The target was the histone acetyltransferase Rv0428c-like C-terminal domain-containing protein from Gordonia, or possibly one domain of it. The site was an arginine-rich surface with exposed hydrophobic side chains along its loops, and the binder was a helical miniprotein of 69 residues. Every structure and binding outcome here was computed, and none was measured.

Target sequence: MIEPTVGDRVVVRYRLDRSDTPSDWRAAPNPELPSGPSQSDVTGVLVTSADEQSLTVDRDGEVISIPRTAITSIRLLSRRVVRNSVIRDVERALCAGSDATHRAEIDGWIVAAGGSTIRGRSAVPVEFNAPAAAVTEIVEWYAARNLPALALLPDRLVLPGRITVDDAQSLEVLVAPAPETVGGLVPVRVGDALWAIDVDAADETVRAAARAAGYELHHTVTVGGLAEPHENSIQTSPI

Starting binder: SEEEKLEELFILLNIIDMNIDKVSVETLKKMLDAAWELIESIGEEDARELKWYYDDLYFLYEEQKKKEQ

Modelled complex:
Amino acid sequence: MIEPTVGDRVVVRYRLDRSDTPSDWRAAPNPELPSGPSQSDVTGVLVTSADEQSLTVDRDGEVISIPRTAITSIRLLSRRVVRNSVIRDVERALCAGSDATHRAEIDGWIVAAGGSTIRGRSAVPVEFNAPAAAVTEIVEWYAARNLPALALLPDRLVLPGRITVDDAQSLEVLVAPAPETVGGLVPVRVGDALWAIDVDAADETVRAAARAAGYELHHTVTVGGLAEPHENSIQTSPI
Amino acid sequence: SEEEKLEELFILLNIIDMNIDKVSVETLKKMLDAAWELIESIGEEDARELKWYYDDLYFLYEEQKKKEQ
């Protein structure tokens, strides 16, 4: 991960000092005290900090400083807020722009096969209410073709934990106004003057090259194998 | 249950997203307030990823509110 710089949108997770809750015997009895979280998150734009020992985030005009020693993680967000409807459009375009030889729709998912990239070999939920129950039919679709069932789960489009994938990897969908080639990745047109590549979130070299070429983060995707759901996926709620 | 509340929150956030440019600023605020109540009921740690989505939608609401002024 490239360290965030001033101007980046970030989510900062930090430890809370447990002494923030009343510890005085005059405070409410322990059963009545809320079991508050040990950590919290702040989302905002990284701004210049007056103190090297703190990270300062501007959240809608409120400036919040967090001691670096309390920080447990920093997550870089896209510089612009991206709506889920736009994510769905980009995901549809990425599938359509792949070299898949077979495509189908299964209950709000697009399934693709025969392509040379992950986008041409994976199932992706593209409708608001794409159900988790569709996974069984999706797995059967790939099995009928003697292919592994792979899923691309845009993180904003699927409730965490609803669909389990094996060997999960994180991808970043990066976008730019021009089709610059980075690391052998072929850009796909996903909109008017908008081109996308898929980058492994762990590949810092390619991510740095993409940023230098003008790509910005659009959204993140969890990628992995769809296991035959024996116990939970038959019983799980749609999403 | 917590799972049911997480699902309700996810659905509500997606409804806000789909309607952010189709309803009044006053209506958006009421929907965002309902989403925040769910986040508080679940706890920010357990709702963390959905709270990030809420924060994004709240930002869009603020931008919409500025346009009406």

In the starting model, the binder's first helix lay along the target's L157 to L159 loop and reached R83 and N84, while its fourth helix met the target's R75, V81 and R156. Each step was compared with the parent sequence, the best design up to that point, and its changes were kept only if the prediction improved.

The first step combined F10L, D21E and D55Y, which likely disfavored complex formation. The binder's F10 had covered the target's L157, V158 and L159, whereas the smaller leucine reached only L159. E21 gained a salt bridge to the target's R83, and Y55 found no steady partner. The binder's N14 and Y53 also lost their hydrogen bonds, so the smaller hydrophobic footprint was only one possible cause.

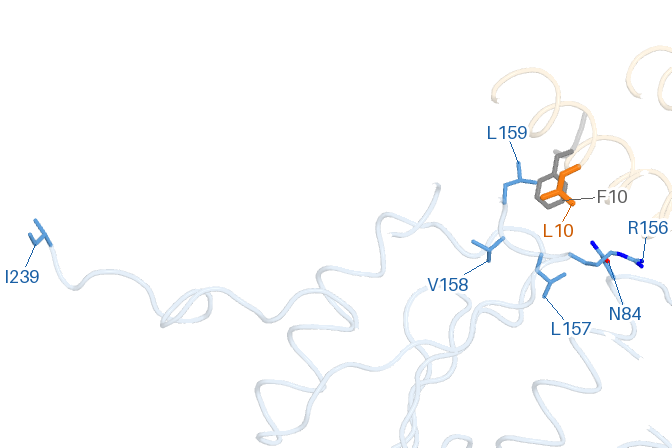
F10L beside the target's L157, V158 and L159, with the old side chain in gray, the new one in orange and target residues in blue. Each close-up shows one of several predicted models, with close polar atoms joined by dashes; the description keeps to bonds found in a majority of the models.

For predicted binding, the next set, F10P, D56S and L60F, was harmful. Proline, which also tends to disrupt a helix, lost the contacts of the binder's F10. S56 gave up the salt bridge to the target's R156 and hydrogen-bonded to its V82 backbone, while F60 kept the leucine's partners, target V81 and R83. The binder shifted and picked up salt bridges elsewhere, evidently without making good the losses.

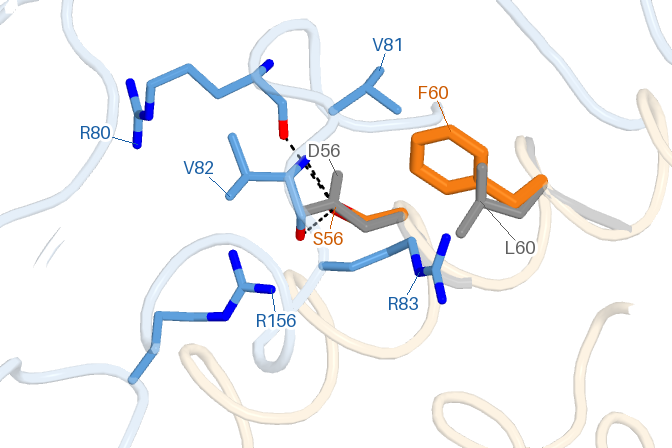
D56S and L60F near the target's V81, V82, R83 and R156, with the old binder laid onto the new pose.

The variant with I20W, R48K and D55Q was modelled as a worse binder than the parent sequence. W20 rested on the target's R83, which the isoleucine had only grazed, K48 made no steady contact, and Q55 brushed the target's V11 and D41. As the pose moved, the binder's M18 left target F128 and its L60 left target R83, so the new packing may have come at the expense of the old.

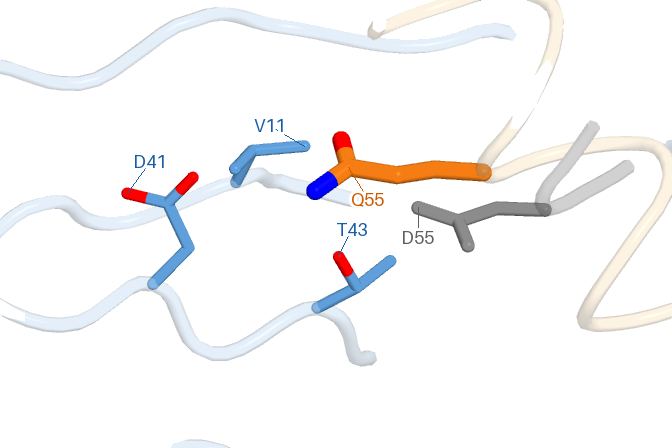
D55Q with the target's V11, D41 and T43.

With D17A alone, the binder was expected to fall far short of the parent sequence. Its D17 had formed a salt bridge with the target's R83 and a hydrogen bond to the target's N84 backbone, packing against both residues. Alanine could offer neither the charge nor a side-chain acceptor, and the complex could no longer be modelled with confidence. That pointed to the aspartate as an anchor.

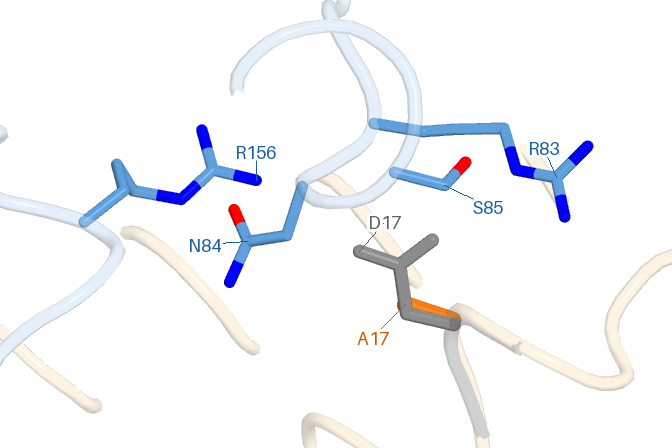
D17A near the target's R83 and N84, with the variant laid onto the earlier design's pose.

Together, F10Y, N14D and I20L likely worked against complex formation. Y10 hydrogen-bonded to the target's R88 and L157 backbone but no longer packed on its V158. D14 turned a hydrogen bond with target R88 into a salt bridge, and L20 stayed at the fringe of target R83. These looked like reasonable contacts, and they did not readily explain the decline.

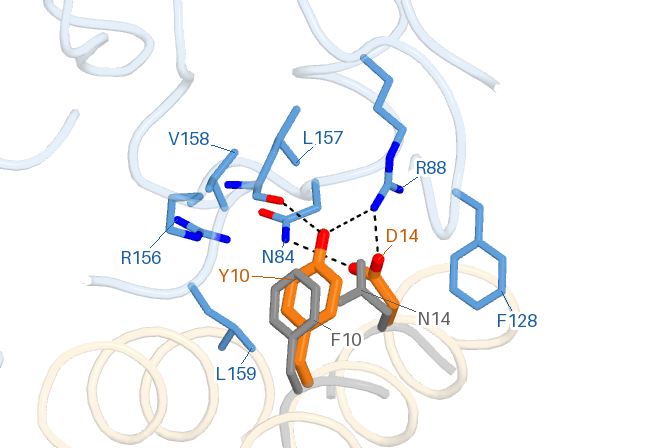
F10Y and N14D among the target's R88, F128 and L157 to L159.

On its own, D17F was very harmful to predicted binding. No reliable pose emerged once a phenyl ring replaced the carboxylate that had engaged the target's R83 and N84. Since both a small and a large nonpolar residue had fared badly, the position seemed to need the aspartate's polar interactions more than any particular bulk.

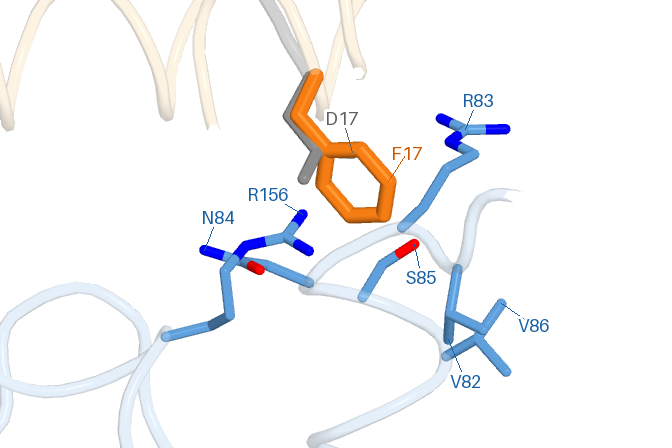
D17F against the target's R83, N84 and S85, with the variant laid onto the earlier design's pose.

The L6F variant came out as a weaker predicted binder than the parent sequence. The ring kept the leucine's contact with the target's L159 and added P160. However, the binder's L50 lost its own hold on L159, and its N14 lost the hydrogen bond to target R88. The larger side chain may have disturbed how its neighbors sat against the target.

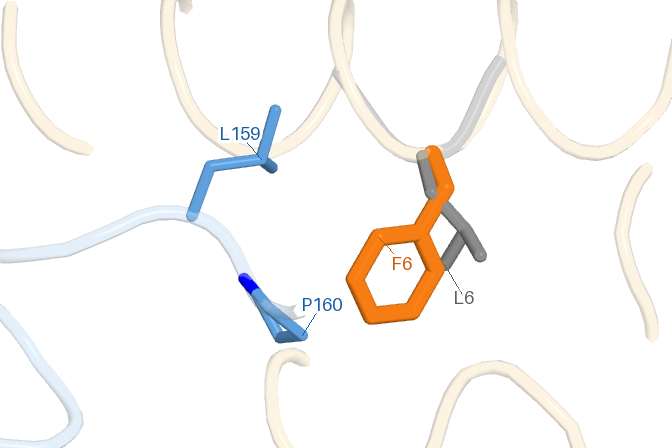
L6F beside the target's L159 and P160, with the old binder laid onto the new pose.

Carrying L6V, D17Y and D56T, the binder was predicted to underperform the parent sequence. V6 lost the target's L159, Y17 kept only packing on its N84, and T56 exchanged the salt bridge with target R156 for a hydrogen bond to the V82 backbone. The binder shifted, also breaking the pair between its E7 and target R162. A pose thus survived without D17, but with several charge pairs gone.

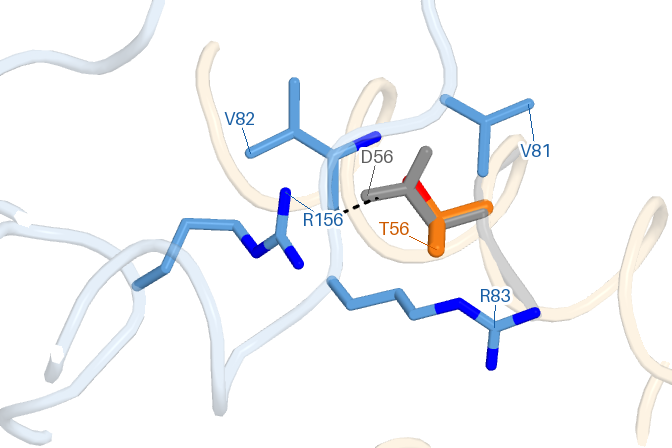
D56T near the target's V81, V82 and R156, with the old binder laid onto the new pose.

The combination of D17E, E49I and D56Y likely disfavored complex formation strongly. The binder's D17 and D56 had paired with the target's R83 and R156, and its E49 had lain against target P160, but the variant could not be placed with confidence. Glutamate preserved the charge at 17 and may have been too long, although either accompanying change could have been responsible.

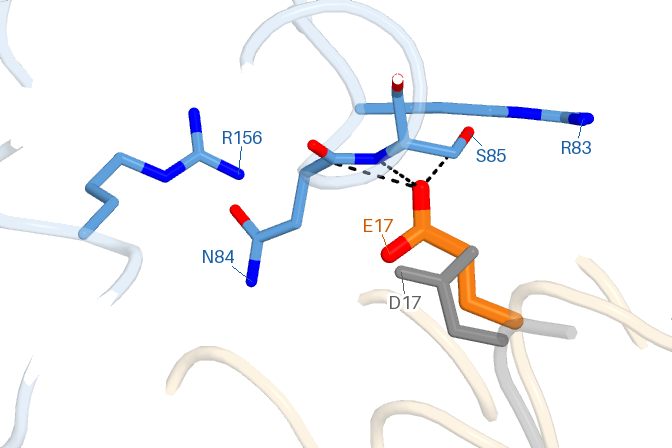
D17E with the target's R83, N84, S85 and R156.

In the prediction, N14F, W52K and D56T together were severely detrimental to binding, and no dependable pose remained to inspect. The changes removed the groups that had hydrogen-bonded to the target's R88, packed on its R75 and paired with its R156. Adding a lysine while removing an aspartate also made the binder more positive, presumably a poor match for so many arginines.

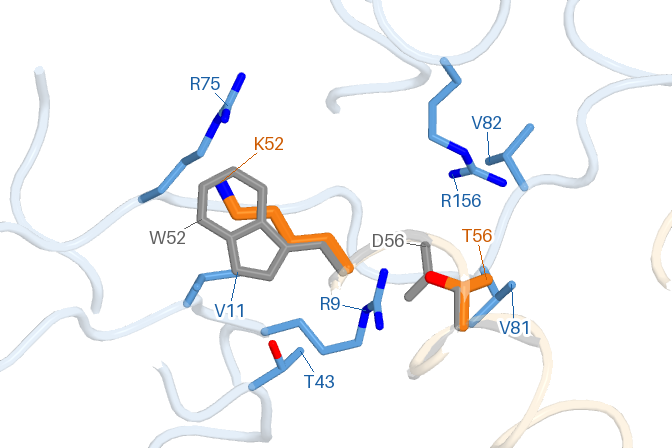
D56T and W52K near the target's R75, V81 and R156, with the variant laid onto the earlier design's pose.

The variant with E7L, E45A and Y53W was computed to bind less well than the parent sequence. L7 traded a salt bridge with the target's R162 for packing on its L159, and position 45 had no steady contact before or after. W53 still lay against target N84 and R156 but lacked the tyrosine's hydrogen bond to N84. The binder's D17 reached R156 in the shifted pose, yet the lost polar contacts may have mattered more.

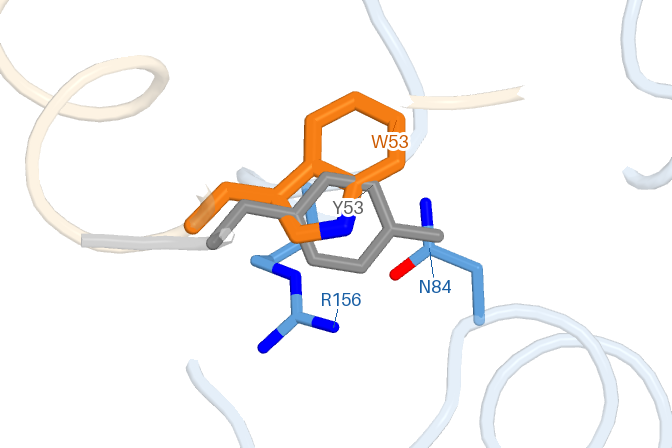
Y53W against the target's N84 and R156.

With E3F as its only change, the binder was expected to trail the parent sequence. Its E3 had only skirted the target's R162, whereas the phenylalanine packed on both L159 and R162. The contacts did not account for the result, though losing a negative charge near an arginine might have contributed. After this step the parent sequence was still the starting design.

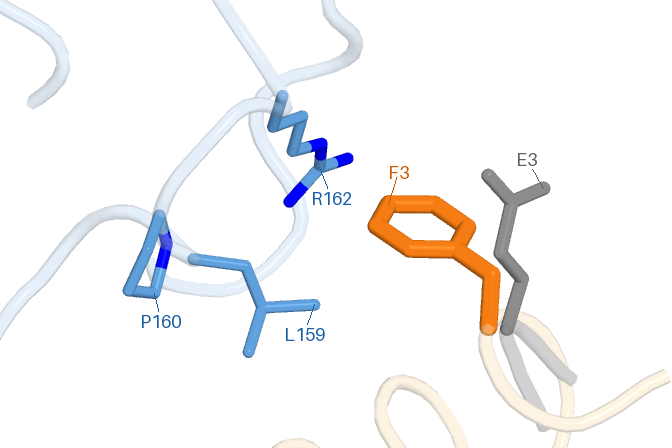
E3F near the target's L159, P160 and R162, with the old binder laid onto the new pose.

Made together, M18E, L50I and F59W likely favored complex formation by a wide margin. E18 kept the methionine's packing on the target's F128 and added a salt bridge to its R88, while I50 stayed on target L159. Where F59 had touched only the target's V81, the broader indole also reached R9 and V45. The pose shifted, pairing the binder's D17 with target R156 and loosening the packing on target R83. Both the added acid and the larger ring plausibly suited this surface, but their effects could not be separated. All three changes passed into the new parent sequence.

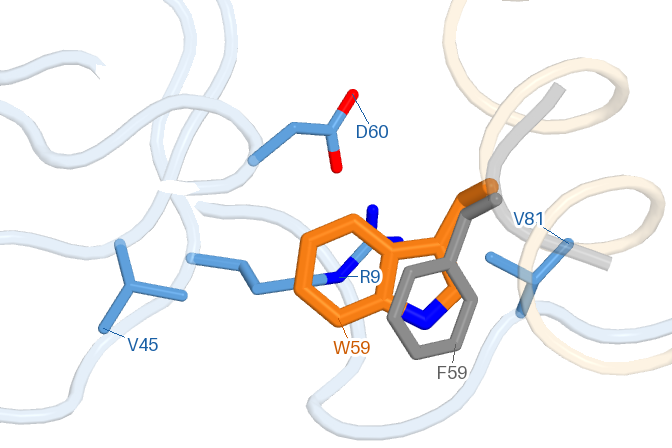
F59W with the target's R9, V45 and V81.

For predicted binding, F10I, N14H and D55T were very harmful. In the new parent sequence, the binder's F10 still covered the target's L157 to L159, N14 hydrogen-bonded to target N84, and D55 hydrogen-bonded to target T43. Altering all three left the placement uncertain, so the damage could not be traced to any one of them.

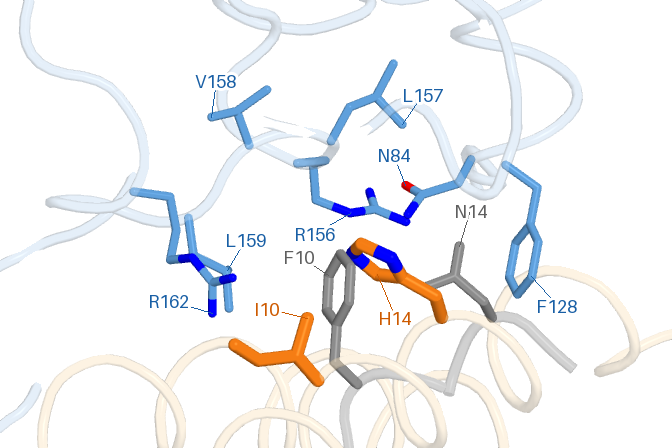
F10I and N14H near the target's N84, F128 and L157 to L159.

The variant with L6Q, G43E and W59Y was modelled as a much poorer binder than the parent sequence. Binder position 6 remained marginal and position 43 made no steady contact. Y59 retained only the target's V81, as the original phenylalanine had, and the pose moved, separating the binder's D17 from target R156. This fitted the idea that tryptophan's reach mattered, without isolating it.

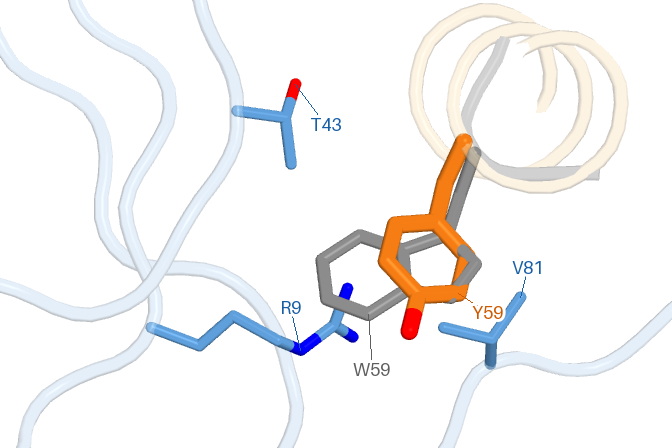
W59Y beside the target's R9, T43 and V81, with the old binder laid onto the new pose.

With W36E, K51Q and Y53I included, the binder was predicted to fall behind the parent sequence. E36 lost the tryptophan's packing on the target's R26, while Q51 removed a positive charge from beside the target's R59. I53 kept target R156 but lost both packing and hydrogen bonding to N84. In the shifted pose, easing a repulsion apparently did not make up for the missing aromatic contacts.

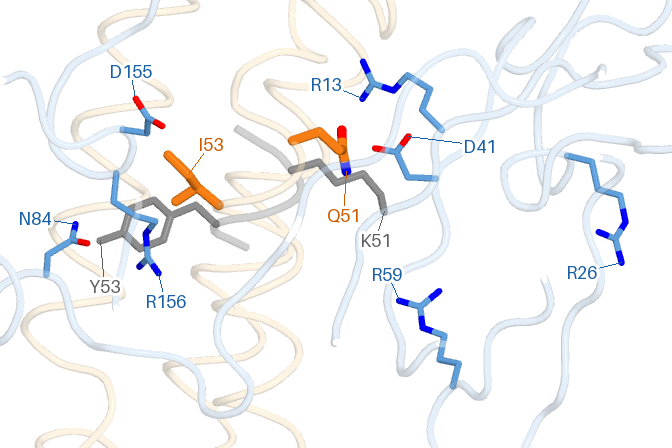
Y53I and K51Q among the target's R13, R59, N84 and R156.

The changes F10L, R48I and K51G likely disfavored complex formation to a large degree. Leucine again reached only the target's L159. The binder's R48 had packed on target R13 despite their like charges, and its K51 had lain near target R59; neither replacement made a steady contact. The binder adopted a different pose, perhaps because of the reduced packing or because glycine loosened the fourth helix.

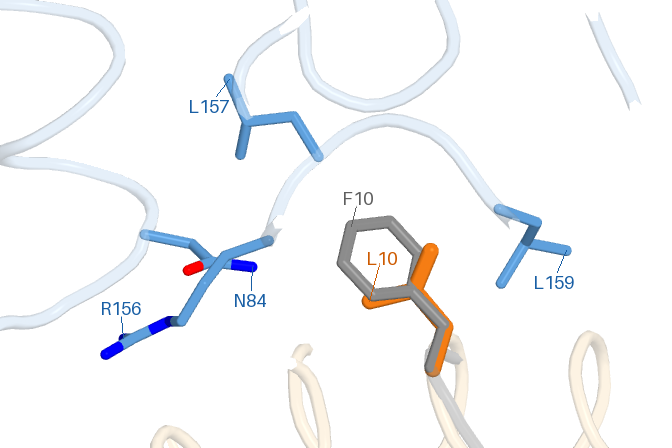
F10L near the target's L157 and L159, with the old binder laid onto the new pose.

The single change Y58I was beneficial for predicted binding. The binder's Y58 had packed on the target's W25 and R26, whereas isoleucine had no steady target contact. Elsewhere, the binder's E49 gained a salt bridge to target R75, and its W59 exchanged target V45 for R80. The benefit therefore seemed indirect, with removal of the ring perhaps letting the fourth helix settle better. This change was kept.

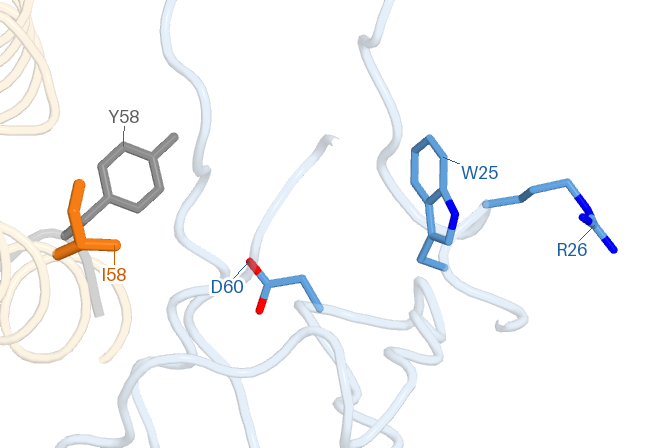
Y58I with the target's W25, R26 and D60.

The best design overall carried M18E, L50I, Y58I and F59W. It was predicted to bind far better than the starting design, with a confidently modelled interface.

Final binder: SEEEKLEELFILLNIIDENIDKVSVETLKKMLDAAWELIESIGEEDAREIKWYYDDLIWLYEEQKKKEQ

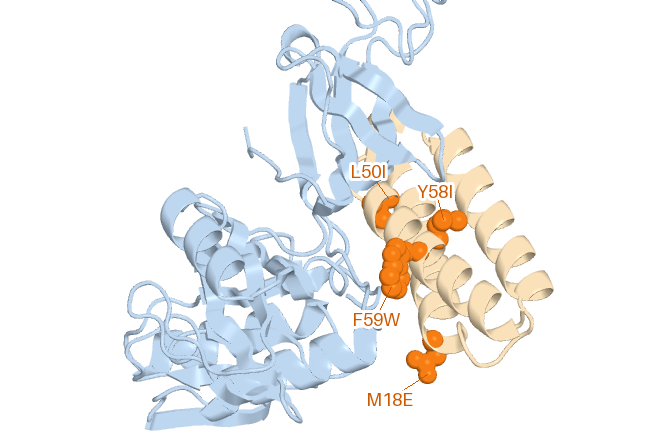
The whole final complex, with the target in pale blue, the binder in pale orange and the side chains that differ from the start as orange spheres.

Taken together, the predictions favored a binder that met the target's arginines with acids and covered its exposed loops with aromatic rings. The clearest requirement was aspartate at binder position 17, which in the final model engaged the target's R83, N84 and R156. Around it, the binder's E7 paired with target R162, D21 with R83, E45 with R13, E49 with R75, and D56 with R9 and R156. Glutamate at 18 came with the large gain, although its salt bridge did not persist in the final model.

The favored rings were phenylalanine at binder position 10 over the target's L157 to L159, tryptophan at 52 against R75, L77 and R156, tyrosine at 53 with its hydrogen bond to N84, and tryptophan at 59 across R9, R80 and V81. Support for these came from the contacts and from grouped changes, so it was less direct than for D17. The predictions argued against stripping the acids at binder positions 17 and 56, shrinking those rings, or adding bulk simply to gain contact: phenylalanine at 3 or 6 touched more of the target and fared worse, while isoleucine at 58 touched less than tyrosine and fared better.